Designing a minibinder for a bacterial DUF5678 domain-containing protein

Target sequence: MGKKLTWEDMKKNYPDEWLLIADFELDSSGHVVSGVVERHSKEKGDVYRLPALGRSSAFRYTGESDF

Starting binder, 83 residues: MSKKEIVKIAKEILKEIVKEKAKKGGLEVDYNVEDRGDNIILTGKYEGYEILFPPISKKKSREEIEKAVRKFVDDIIIIFKNQ

Predicted structure:
Amino acid sequence: MGKKLTWEDMKKNYPDEWLLIADFELDSSGHVVSGVVERHSKEKGDVYRLPALGRSSAFRYTGESDF
Amino acid sequence: MSKKEIVKIAKEILKEIVKEKAKKGGLEVDYNVEDRGDNIILTGKYEGYEILFPPISKKKSREEIEKAVRKFVDDIIIIFKNQ
């Protein structure tokens, strides 16, 4: 069972990394407020692995992005 | 383009790209475009898995939206095929 983190905690713990985030909460604009980081890596391709079956995951980057 | 038009355009672009990829025997991914006010979110669902991509600003040009949607579909195929 993973620890639920705020977006600020995610940026602090995993600076400039790609994340797959489960059990997430989004704000009205679609940004992640909180969730459980299932995978993280400096390399985008390393997080290209599905979460547990039956779950939704948010794909995010903690650095600056064009998104 | 208006915010309402951006959602419609993104859905149309997505449909065209999915049709293009399906000609090559692709996965039956359920793609969607969520309207989040100033942003859209692209999603893909396949066999009980769902991935939500980062929000895309509705202030982007049609060309920028097309590029983003194409990148999204390419990445979704990689993600789901890697399993």

The site centres on a target strand, R55 to R60, which pairs with the binder's third strand. Around it lie a loop from F24 to H31, another from Y48 to G54, and K44 on a helix. Residue names like these always mean the target's; binder residues go by position. All structures and outcomes here are computed, and none has been tested experimentally. Each variant is compared with the parent sequence, the best design up to that point.

Q: Is a variant with R to Y at position 36 and E to R at position 47 predicted to bind more strongly, more weakly or the same?

A: More strongly, and it becomes the parent sequence. The strand tyrosine lies against L26, S29 and G30 as arginine did, without the hydrogen bond to D27's backbone. Loop position 47 loses a faint contact with L53. The contacts do not explain the gain, and neither swap can be credited alone.

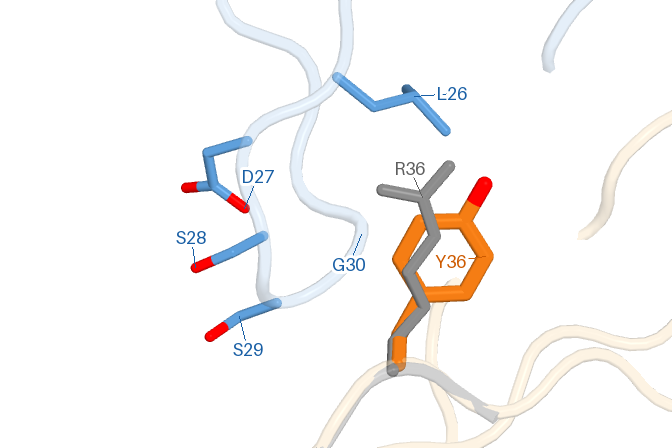
R to Y at position 36 beside target L26 to G30, with the old side chain gray, the new one orange and target residues blue. Each close-up shows one of several predicted models, with close polar atoms joined by dashes; some don't hold up in repeat predictions, and the text doesn't count them.

Q: Would L to I at position 27 with I to V at position 78 strengthen the predicted grip?

A: No, it stays roughly where it was, so the parent sequence stands. Position 27 has no lasting contact either way, and the smaller valine on the second helix still reaches Y48.

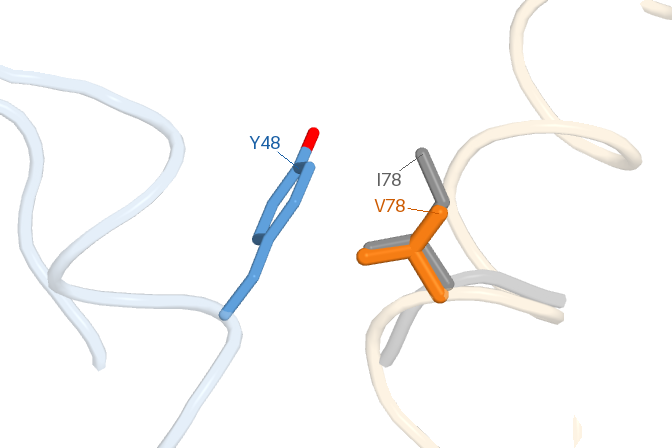
I to V at position 78, with target Y48.

Q: Would E to M at position 50 be preferred over the parent sequence?

A: No, the parent is predicted to bind better. In the pairing strand, glutamate hydrogen-bonds to S56 while its backbone pairs with R55 and S57. Methionine still touches S56 but loses that bond and the R55 pairing, suggesting that nonpolar contact is a poor substitute.

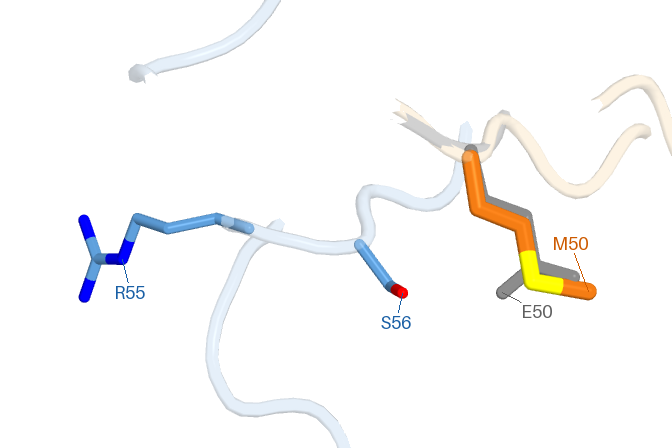
E to M at position 50, with target R55 and S56.

Q: After Y to L at position 36, which way does predicted binding go?

A: It goes down, and the swap is dropped. Leucine loses L26 and only grazes S28, S29 and G30. The broad ring probably covers this loop better.

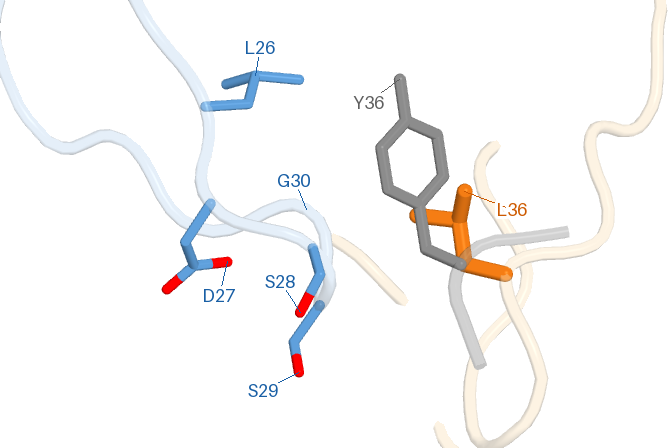
Y to L at position 36, with target L26 to G30.

Q: What is the expected impact of N to Q at position 39, F to D at 53, K to W at 71 and D to I at 75?

A: Negative, most likely, so none is kept. Strand position 39 loses its hydrogen bond to S29's backbone, and loop position 53 trades contact with F59 for a hydrogen bond to Y48. On the helix, tryptophan removes a like charge near K44, but isoleucine gives up the K44 salt bridge and a hydrogen bond to Y48. Any of these losses could contribute.

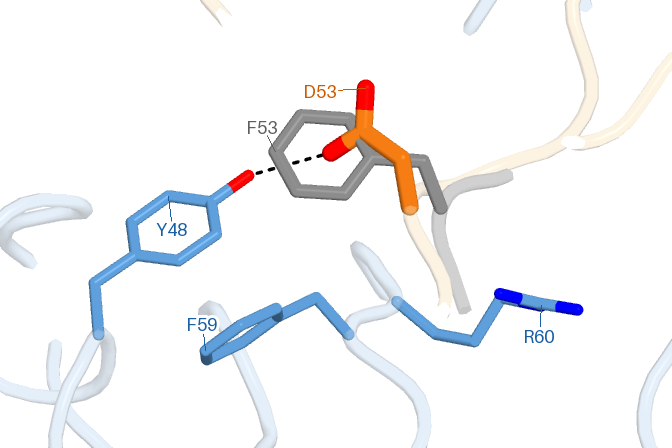
F to D at position 53, with target Y48, F59 and R60.

Q: Does E to Y at position 50 with P to I at position 54 strengthen or weaken the modelled complex?

A: It weakens it greatly, and the parent sequence stays. Tyrosine keeps the strand pairing but loses the S56 hydrogen bond. In the following loop, isoleucine touches W18 and leaves F59; losing proline's rigidity may add to the cost.

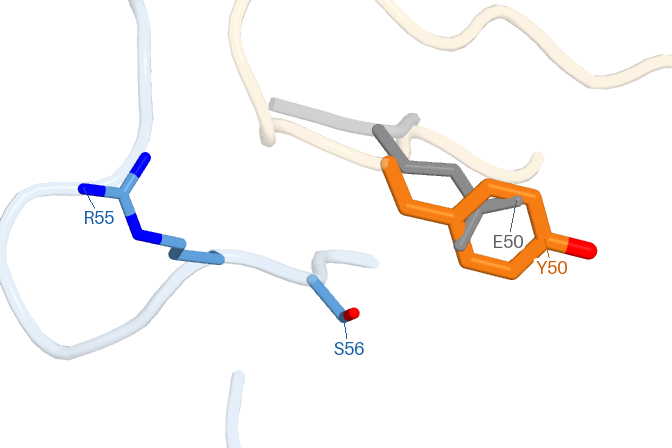
E to Y at position 50, with target R55 and S56.

Q: Take N to R at position 39, I to L at 51, F to I at 53 and Q to S at 83: is the predicted binder stronger, weaker or unchanged?

A: Much weaker, so all are discarded. Arginine hydrogen-bonds to H31 instead of S29, and serine keeps the contact with L50. Position 51 picks up F59 while position 53 loses it, and position 75 loses its hydrogen bond to Y48. No single cause can be isolated.

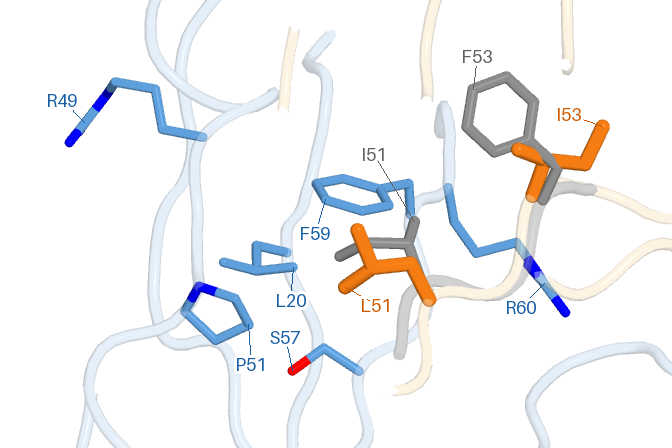
I to L at position 51 and F to I at 53, with target residues including P51, F59 and R60.

Q: Would E to S at position 50 tighten the predicted grip?

A: No, it loosens it, and glutamate stays. The backbone pairing survives, but the S56 hydrogen bond does not. Serine is polar yet probably too short to make it.

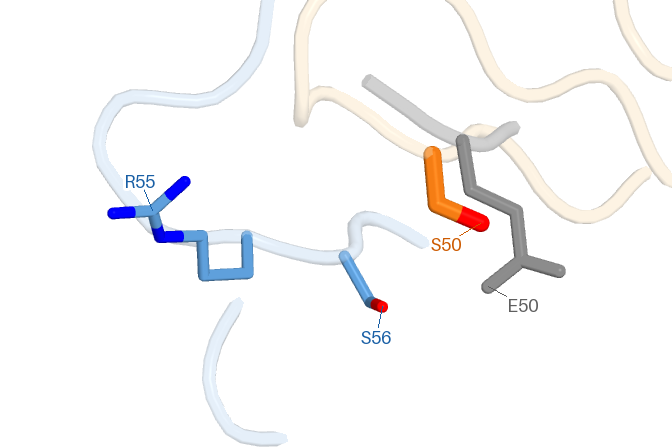
E to S at position 50, with target R55 and S56.

Q: Would I to V at position 78, alone, be preferred for engaging the target?

A: No, neither is predicted to bind better, and the parent sequence remains. This time valine has no lasting contact with Y48, so isoleucine's contact there seems to contribute little.

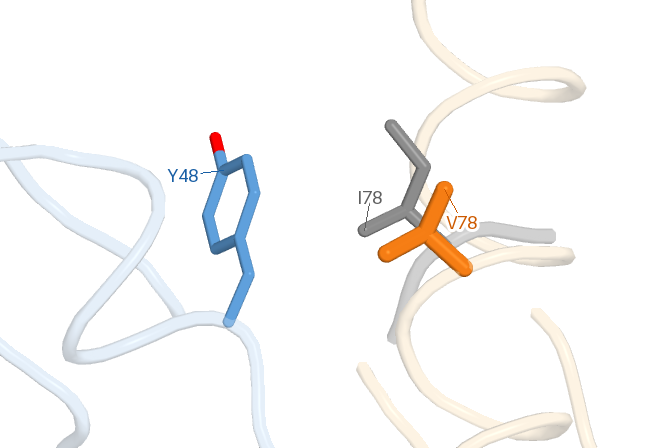
I to V at position 78, with target Y48.

Q: After F to W at position 80, which way does predicted binding go?

A: It stays level, and phenylalanine is kept. Either ring rests against L50 from the second helix, and the larger one finds no new partner.

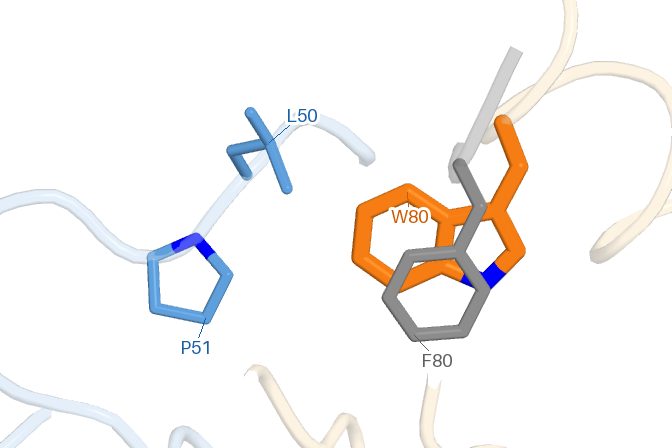
F to W at position 80, with target L50 and P51.

Q: How would you describe the predicted impact of Y to N at position 49?

A: Positive, most likely, making this the new parent sequence. At the start of the pairing strand, tyrosine leaned on L50 and P51; asparagine instead hydrogen-bonds to G54's backbone. Position 48 gains a backbone bond with R55, and positions 51 and 79 now reach L50. The small amide appears to secure the end of the pairing while neighbours take over the nonpolar contact.

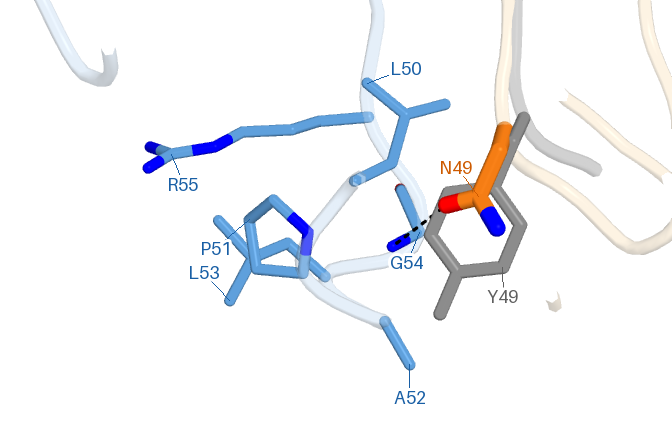
Y to N at position 49, with target L50 to R55.

Q: Do L to T at position 52, F to V at 53, P to E at 55 and K to S at 71 strengthen or weaken the modelled complex?

A: They weaken it greatly and are dropped. Threonine keeps F24 and adds A58, but position 52 loses its backbone bond to R60, and valine misses F59. Glutamate trades G30 for a hydrogen bond to H31, while serine removes the like charge near K44. Reduced nonpolar cover is one plausible cause.

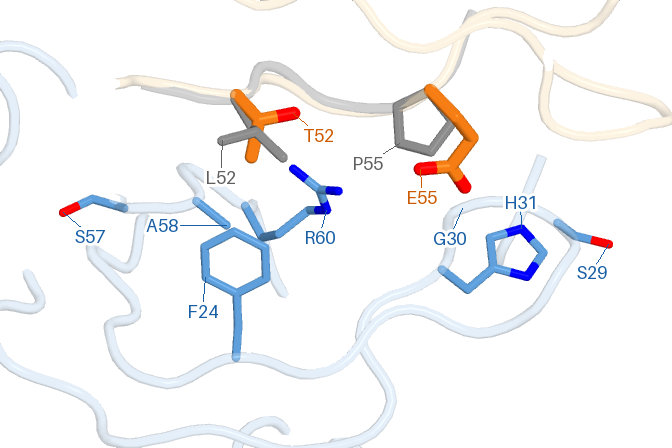
L to T at position 52 and P to E at 55, with target residues including F24, H31 and A58.

Q: With E to K at position 50 and F to L at position 53, is the predicted binder stronger, weaker or unchanged?

A: Weaker, so the parent sequence holds. Leucine keeps F59, but lysine lacks the S56 hydrogen bond, and positions 51 and 79 lose L50. This fits the earlier swaps at position 50, though leucine may share the cost.

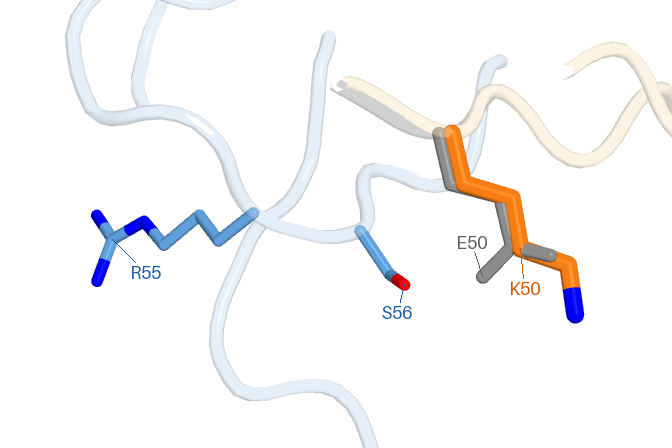
E to K at position 50, with target R55 and S56.

Q: Would N to M at position 49 with E to T at position 50 strengthen the predicted grip?

A: No, it weakens it, and neither is kept. Methionine touches L50 and L53 but gives up the G54 hydrogen bond, while threonine loses the one to S56. Both losses probably matter.

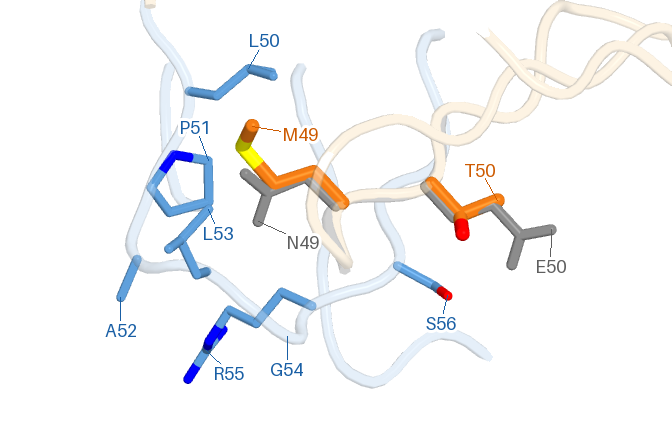
N to M at position 49 and E to T at 50, with target L50 to S56.

Q: Would a variant with L to Y at position 52, F to M at 53, and I to M at both 78 and 79 be preferred?

A: Yes, it is predicted to bind better and becomes the parent sequence. Tyrosine keeps F24 and the backbone bonds while adding L26 and A58. The methionines preserve their positions' contacts, with position 79 adding F59, and position 72 now meets F67. Broader nonpolar contact may explain the gain, which belongs to the group.

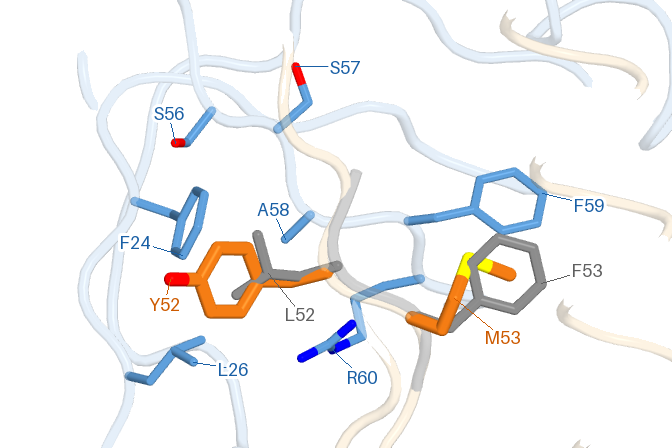
L to Y at position 52 and F to M at 53, with target residues including F24, L26, A58 and F59.

Q: After Y to L at position 36, N to G at 49, P to N at 55 and M to I at 79, which way does predicted binding go?

A: It goes sharply down, and the parent sequence stays. Leucine again loses L26, glycine loses the hydrogen bonds to the G54 and R55 backbone, and positions 51, 79 and 80 all leave L50. New hydrogen bonds from position 55 to S29 and H31 apparently cannot compensate.

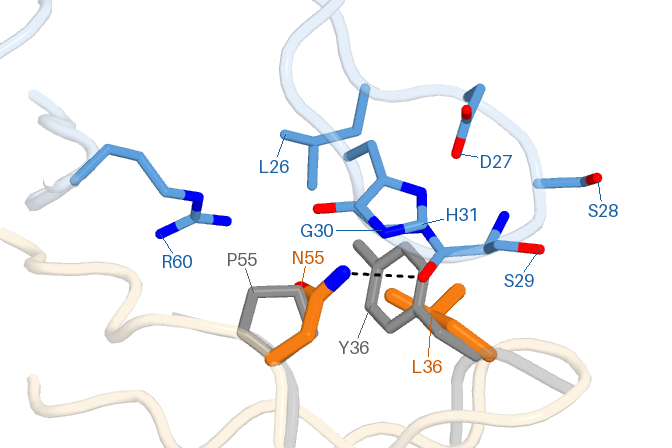
P to N at position 55 and Y to L at 36, with target L26 to H31 and R60.

The best design carries tyrosine at positions 36 and 52, arginine at 47, asparagine at 49, and methionine at 53, 78 and 79. It is predicted to bind far better than the start, with a confidently modelled interface.

Final sequence: MSKKEIVKIAKEILKEIVKEKAKKGGLEVDYNVEDYGDNIILTGKYRGNEIYMPPISKKKSREEIEKAVRKFVDDIIMMFKNQ

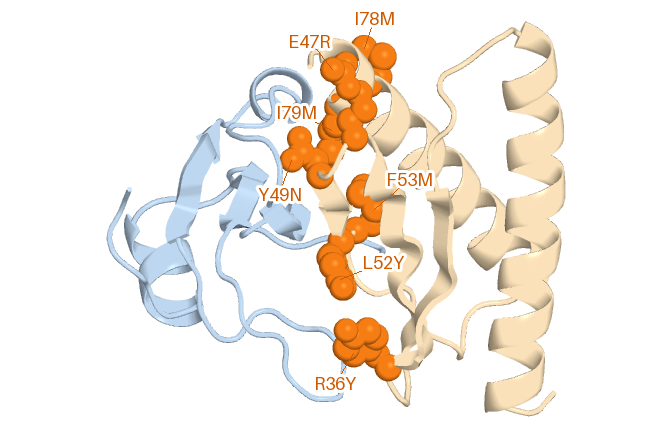
The final complex, with the target pale blue, the binder pale orange and side chains that differ from the start as orange spheres.

For this target, the predictions favor a binder strand at positions 48 to 53 paired along G54 to R60. The clearest single-swap evidence supports asparagine at 49 to bond with the target's backbone, glutamate at 50 to bond with S56, and tyrosine over leucine at 36 to cover the L26 loop. Grouped swaps also favor a large ring at 52 against F24 and L26, and nonpolar side chains at 53 and 79 that reach F59.

The best model retains asparagine at 39, prolines at 54 and 55, and aspartate at 75 facing K44 and Y48, though none was tested alone. Valine at 78 and tryptophan at 80 make little predicted difference. The predictions advise against giving up the S56 hydrogen bond, removing the amide at 49, or placing aspartate, valine or isoleucine at 53, where each loses F59.